Designing a minibinder against a Rathayibacter DUF222 domain-containing protein

The binder covers a largely helical, leucine-rich surface of a DUF222 domain-containing protein from Rathayibacter, a surface that also carries several charged side chains. The binder itself is a chain of 64 residues forming three helices.

Target, possibly one domain of the full protein: MGTIDACRLLADRVEALAASDPPPRALIRAVARDIAGIRGGFLGPLDLLSGGRNRIRGRGFAEPYDDDTRGQARHFAGVAGATLHLGGPLAHLLLRTVGGDAAGSADDRLTRRAVEWSRLLRRGRLPVGDAGEWIRREICDCG

Starting binder: MSEEERIMIEGFLNAVDRKSAKEMEDIFADFKEETGMSDEEYEAMKKEFADFYNFLLKAYKENQ

In silico complex, binder last:
């Protein structure tokens, strides 16, 4: 555990935002705005590419998703938000082309999971009440 | 459109423009192979990327 567990803090914030049982898209929008500072609308994807705001700095992500930046909570939340306007494939492609996600990098792997998380919620496969626990289970270091 | 928004759009457009057509096609082709998407899905995604770029370019030019 060592330092501030940003991944668990991310999951806790998602759980808090989900407490009012919002529609999936509203949850994702709130997560992106609250955690990464990503605006709604067409500017959201641009906020992501510009780095957004790193409101939960730290580590705690499982090894495949961990890097030195301490910005992985921002990355997860921002990508999830971008999928609302672009869909998963285009959001992922933007990060691969101009967003700095080298193929096979920790950022790229985290991008795939954020797209998956967003899709599961939007398709009703993951209830919003379980959104934070999914992150704890699938993304965070179990330690 | 605010000046902050204009700068963000300009930054995106410039970042895309700095890549050669060949670099972009190579990234797109690698992405298609990695994801296993169909030819139809791939062409749609390329169109969506271009549409997004052109939408922002138009907005940028109209707010000069």
């Amino acid at each position: 555990m060592g330092t501030i567990d940003a991944c668990r803090l991310l999951a806790d914030r998602v759980e808090a935002l989900a407490a009012s049982d919002p529609p999936p898209r509203a949850l994702i929008r709130a997560v992106a705005r609250d955690i990464a500072g990503i605006r709604g609308g067409f500017l959201g994807p641009l906020d992501l590419l510009s780095g957004g705001r790193n409101r939960i700095r730290g580590r705690g992500f499982a090894e495949p998703y961990d890097d030195d930046t301490r910005g992985q909570a921002r990355h997860f939340a921002g990508v999830a938000g971008a999928t609302l306007h672009l869909g998963g494939p285009l959001a992922h492609l933007l990060l691969r082309t101009v967003g700095g996600d080298a193929a096979g990098s920790a950022d790229d792997r985290l991008t795939r999971r954020a797209v998956e998380w967003s899709r599961l919620l939007r398709r009703g496969r993951l209830p919003v009440g379980d959104a934070g626990e999914w992150i704890r289970r699938e993304i965070c270091d179990c330690g | 459109m605010s000046e902050e928004e204009r700068i963000m759009i300009e930054g995106f457009l410039n970042a895309v423009d700095r890549k050669s057509a060949k670099e972009m096609e190579d990234i797109f082709a690698d992405f298609k192979e990695e994801t296993g998407m169909s030819d139809e899905e791939y062409e749609a995604m390329k169109k969506e990327f271009a549409d997004f770029y052109n939408f922002l370019l138009k907005a940028y030019k109209e707010n000069q």

All structures and outcomes here are computed predictions, not measurements. Edits always refer to the binder, and each candidate is built from and compared with the best design so far.

1. Problem: Do V16M and F31S push the predicted affinity up or down?
Solution: Down, by a lot. Binder V16, in helix 1, rests against target V98, while binder F31, in helix 2, lies across target P89, H92, L93 and R96. The edited binder cannot be placed reliably on the target. Losing the broad aromatic ring is a plausible cause, though the methionine may contribute. The starting design stays.

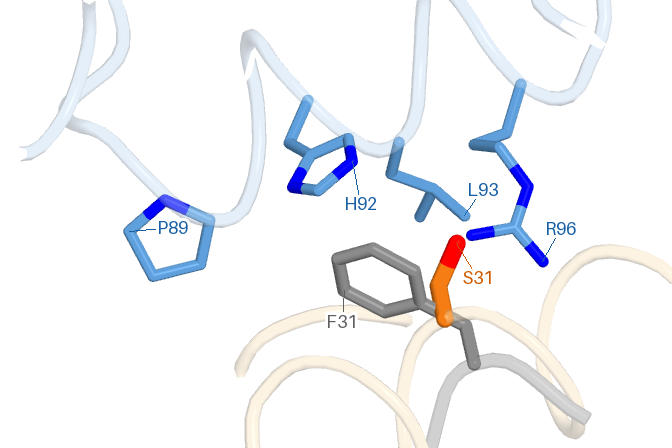
F31S overlaid on the earlier design's pose near target P89, H92, L93 and R96, with the old side chain gray, the new one orange and target residues blue. These views use one predicted model apiece and draw its polar contacts as dashes; only those that persist from model to model count as bonds in the text.

2. Problem: Could E5D strengthen the binder's hold on the target?
Solution: Yes, binding is predicted to improve. Binder E5, in helix 1, touches target L43. The shorter aspartate keeps that contact and forms a salt bridge with target R39, which binder E4 gives up. Position 5 may offer the arginine a better-placed negative charge. E5D is carried forward.

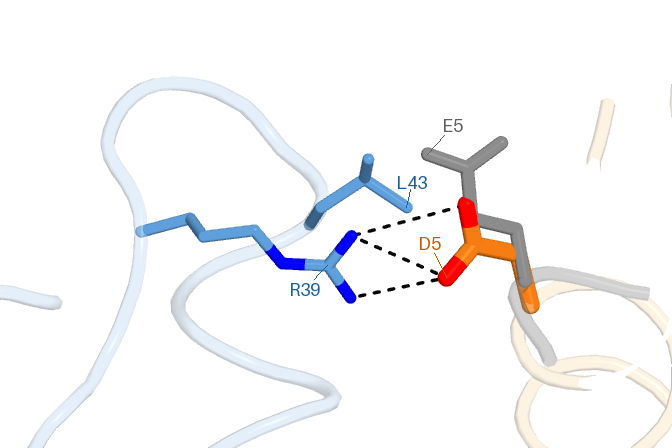
E5D beside target R39 and L43.

3. Problem: Say we introduce D5E and F31Q. Gain, loss, or no real change in binding?
Solution: A large predicted loss. D5E restores the starting glutamate, and F31Q puts a polar amide where a ring covered target P89, H92 and L93. No dependable bound arrangement emerges. Since only F31Q separates this candidate from the starting design, which does form a modelled interface, the missing ring is the likely problem. Neither edit is kept.

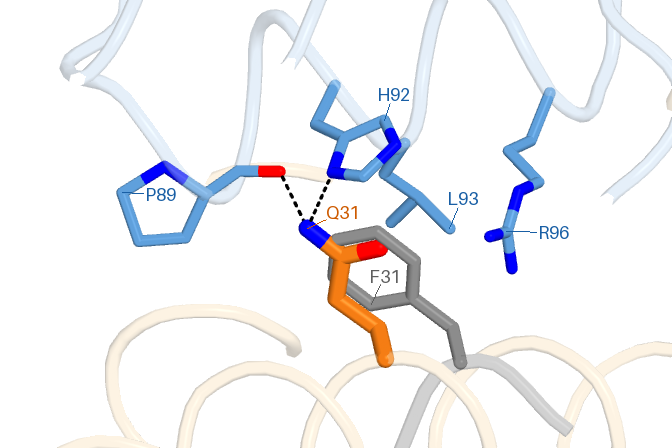
F31Q with target P89, H92, L93 and R96.

4. Problem: Which way do D5E and F28Y move the expected affinity?
Solution: Sharply down. Either acid at binder position 5 contacts target R39 and L43. In helix 2, binder F28 touches target L93 and T97, but tyrosine reaches only L93. Binder M24, I27 and F52 also lose contact with target T97, R96 and L94, respectively. The added hydroxyl may disturb the fit, although undoing E5D probably costs something too. Both edits are dropped.

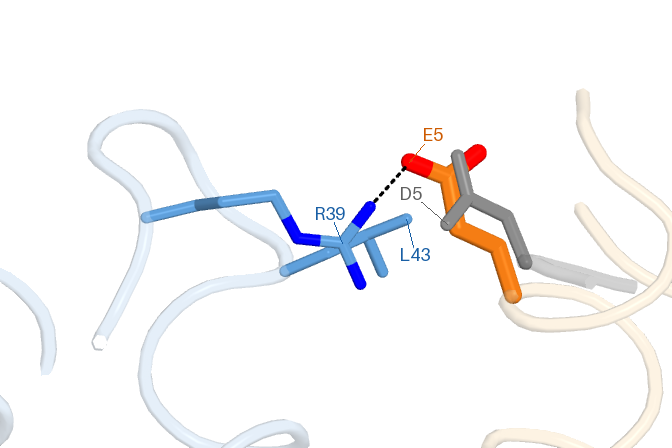
D5E beside target R39 and L43.

5. Problem: Could I27L and F28V boost binding?
Solution: Yes, the prediction improves. Binder position 27 keeps target T97 but lets go of R96, and position 28 keeps target L93 but lets go of T97. In helix 3, binder M45 gains target P89 and binder F52 gains target P45, while some packing elsewhere disappears. A smaller residue at 28 may let the helices settle differently, but neither edit can be credited alone. Both are carried forward.

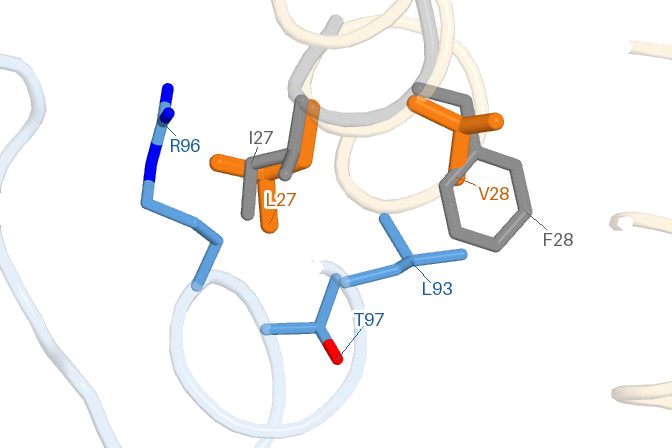
I27L and F28V with target L93, R96 and T97.

6. Problem: Suppose we build in E48G and F52Y. Gain, loss, or no real change?
Solution: A predicted gain in binding. Binder E48, in helix 3, only grazes target L86 and L90, so glycine sacrifices little contact. Binder Y52 retains the phenylalanine's contacts with target P45, L86 and L94, adds H85, and hydrogen-bonds to the backbone of target F42. The hydroxyl plausibly anchors a ring that already fits, though E48G may share the credit. Both edits are kept.

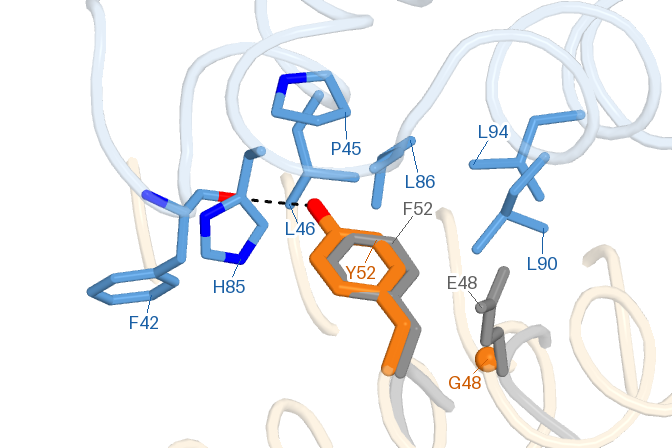
F52Y and E48G among target F42, P45, H85, L86, L90 and L94.

7. Problem: In your view, does Y52W raise or lower the modelled affinity?
Solution: It lowers it greatly. Tryptophan still hydrogen-bonds to the backbone of target F42, but trades target H85 for L46, and binder K19 stops packing against target T97. These modest changes do not fully explain the drop; the larger ring may simply fit less well. The binder keeps Y52.

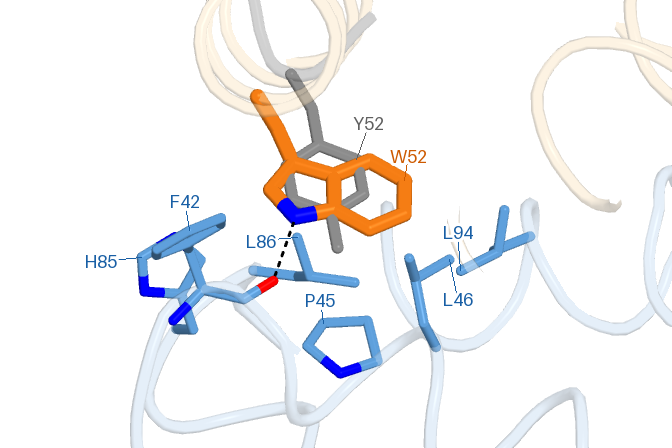
Y52W among target F42, P45, L46, H85, L86 and L94.

8. Problem: Might E34S and M45V tighten binding?
Solution: Yes, tighter binding is predicted. Binder E34 forms a salt bridge with target R96. Serine hydrogen-bonds to that arginine instead and adds a backbone hydrogen bond with target R112, while binder D30 takes over the salt bridge. Binder V45 covers target P89, L90 and L93, as methionine did. The richer polar network may outweigh some packing lost elsewhere, but the edits are not tested separately. Both are carried forward.

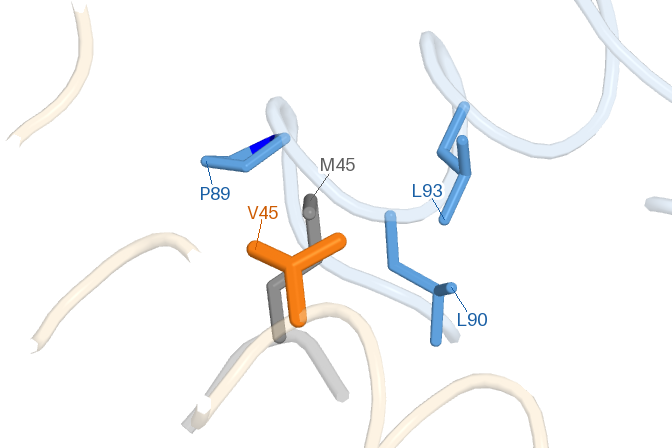
M45V against target P89, L90 and L93.

9. Problem: Say we make D30N and F31L. Is binding stronger, weaker, or much the same?
Solution: Far weaker, by prediction. Neutral asparagine reduces the salt bridge with target R96 to a hydrogen bond. Leucine touches target H92 and L93 but, unlike phenylalanine, misses R96. Packing also shifts elsewhere, with binder Y52 leaving target H85. Both edits alter the hold on the same arginine, so this candidate alone cannot apportion the loss. Neither is kept.

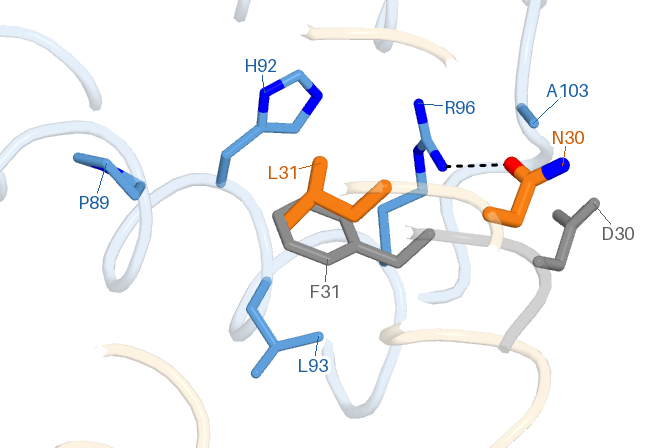
F31L and D30N with target P89, H92, L93 and R96.

10. Problem: Does T35M push the computed affinity up or down?
Solution: Neither direction, it seems. Binder T35, in helix 2, only brushes target H92 and R112. The longer methionine settles against both, and binder V28 regains target L93. Added contact need not bring a benefit, perhaps because holding a flexible side chain still has its own cost. The binder keeps T35.

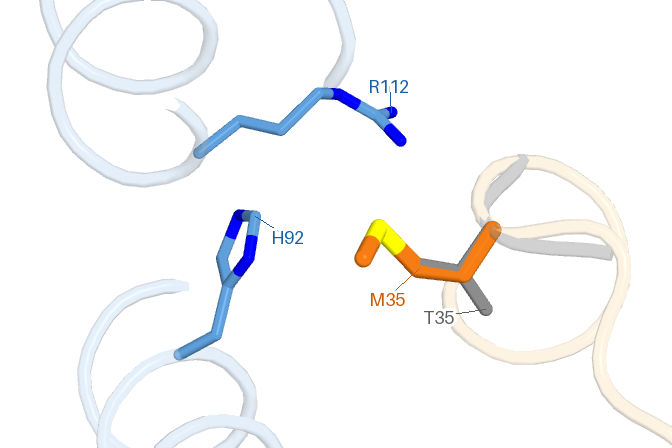
T35M beside target H92 and R112.

11. Problem: Could D30T and F31L improve the binder's grip?
Solution: No, much weaker binding is predicted. Threonine loses the salt bridge and only skims target R96 and A103. This time leucine reaches the same target residues as phenylalanine, H92, L93 and R96, although binder Y52 again leaves target H85. F31L now appears in two large losses, suggesting that leucine cannot reproduce the fit of a flat ring. Both edits are discarded.

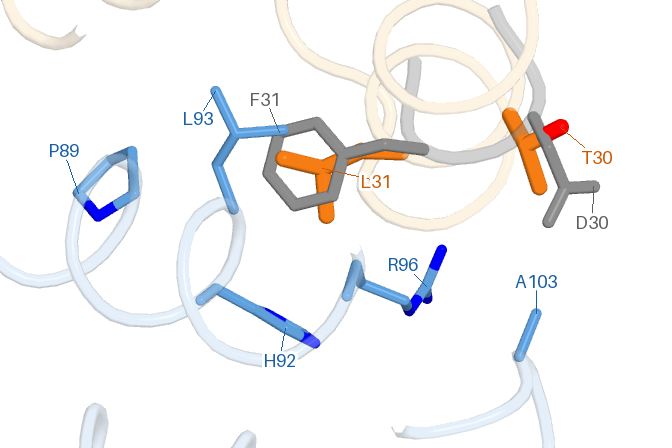
F31L and D30T with target H92, L93, R96 and A103.

12. Problem: Suppose the binder receives V45W and F49L. Gain, loss, or no real change in binding?
Solution: A large predicted loss. In helix 3, binder V45 sits on target P89, L90 and L93, and binder F49 on target L90, L93 and L94. The candidate has no trustworthy placement, so its contacts are unknown. Tryptophan may crowd the first site, leucine may underfill the second, or both. The best design so far is unchanged.

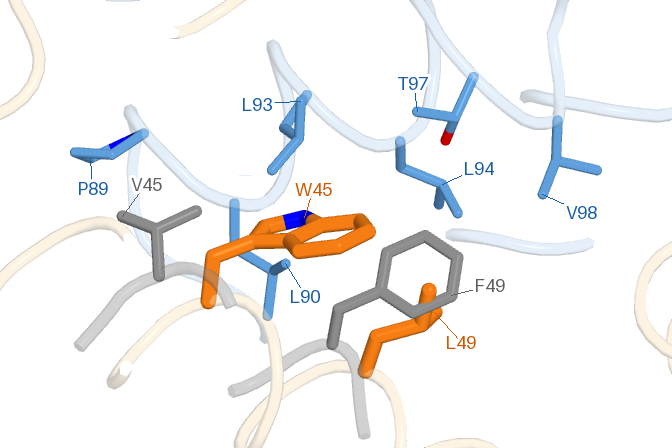
V45W and F49L with target P89, L90, L93 and L94.

13. Problem: Would you expect D5F and S34Y to move the predicted affinity up or down?
Solution: Far down. Phenylalanine lies against target R39 and L43 but cannot form the aspartate's salt bridge. Tyrosine gives up the serine's hydrogen bonds with target R96 and R112 for one with target D108, and rests against D108 and R112. Binder I9 and L56 also lose target L43 and F42, respectively. Bulky rings may be poor substitutes for small polar partners of these arginines, though either edit could dominate. Neither is kept.

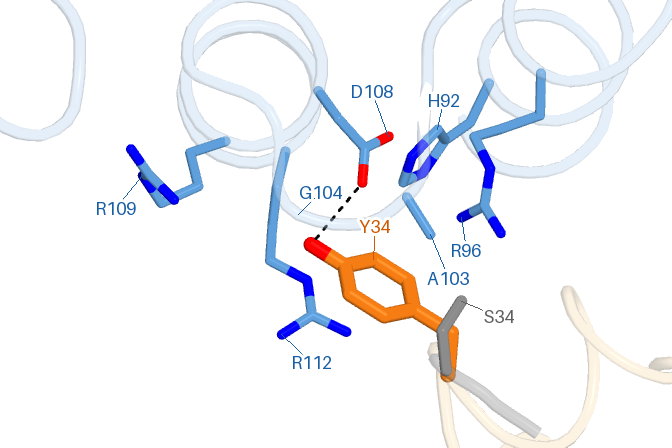
S34Y near target H92, R96, D108 and R112.

14. Problem: Could M8K boost binding?
Solution: No, binding is predicted to stay about level. Binder M8, in helix 1, touches target L46 and D47. Lysine keeps the L46 contact and forms a salt bridge with D47, but also brings its positive charge close to target R39. Attraction and repulsion may roughly cancel. The binder keeps M8.

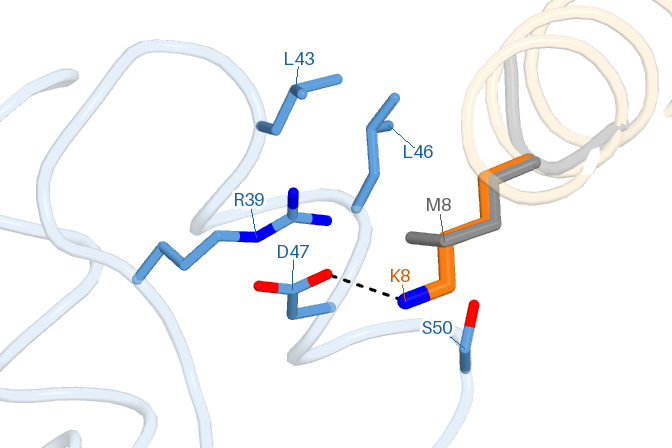
M8K near target R39, L46 and D47.

15. Problem: Say we introduce D30N alone. Gain, loss, or no real change?
Solution: No real change in predicted binding. The salt bridge with target R96 becomes a hydrogen bond, which appears sufficient. Candidate 9 differs from this one only by F31L, so its large loss points to the removal of that phenylalanine. The binder keeps D30.

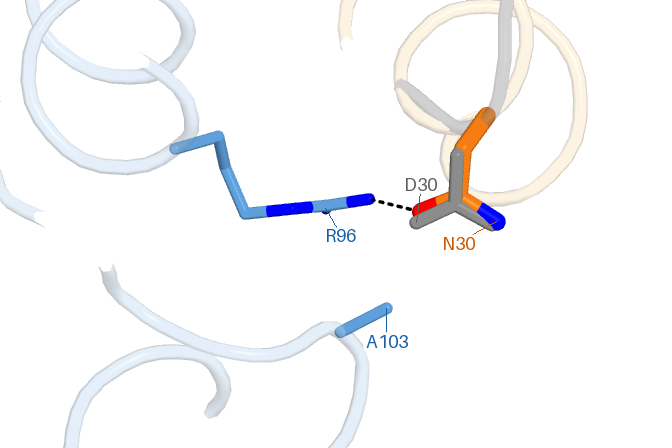
D30N beside target R96 and A103.

16. Problem: Does L27H send the modelled affinity up or down?
Solution: Down. Leucine and histidine both lie against target T97, so the contacts do not explain the difference. A more polar, rigid ring may suit this packing position less well. The edit is dropped.

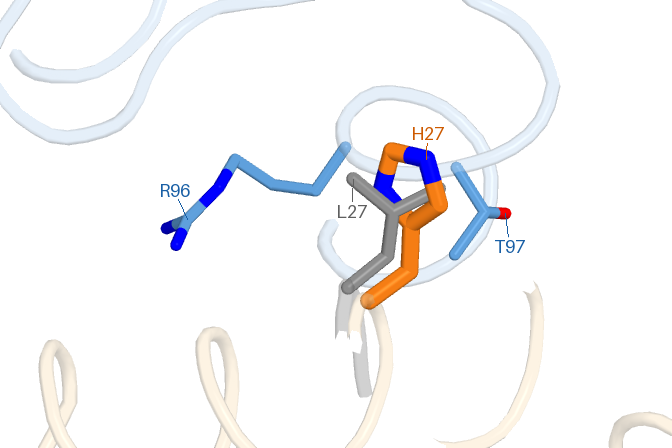
L27H beside target R96 and T97.

The best design overall is candidate 8, which carries E5D, I27L, F28V, E34S, M45V, E48G and F52Y. It is predicted to bind far better than the starting design, and its interface is modelled with confidence.

Final binder: MSEEDRIMIEGFLNAVDRKSAKEMEDLVADFKESTGMSDEEYEAVKKGFADYYNFLLKAYKENQ

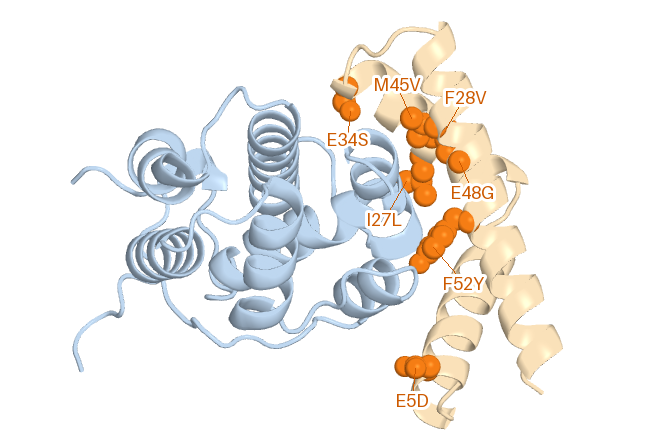
The final complex, with the target pale blue, the binder pale orange and the side chains that differ from the start as orange spheres.

Against this target, the predictions favor a hydrophobic face drawn from all three helices. Binder M8, I9 and F12 gather around target L46, binder M24 and L27 meet target T97, and binder F55 and L56 cover target F42. Binder V45 and F49 share target L90 and L93. The clearest preferences are phenylalanine at binder position 31, over target H92, L93 and R96, and tyrosine rather than tryptophan at 52, where it combines packing with a hydrogen bond to the target backbone.

The predictions also favor small polar partners for the target's arginines: binder D5 for target R39, aspartate or asparagine at binder position 30 for target R96, and binder S34 for target R96 and R112. The added contacts of T35M and M8K bring no predicted benefit. The predictions argue against replacing binder F31 with a smaller or polar residue, and against Y52W and L27H. Bulkier rings at binder positions 5, 28, 34 and 45, and leucine at 49, also look unfavorable, though that evidence comes only from paired edits.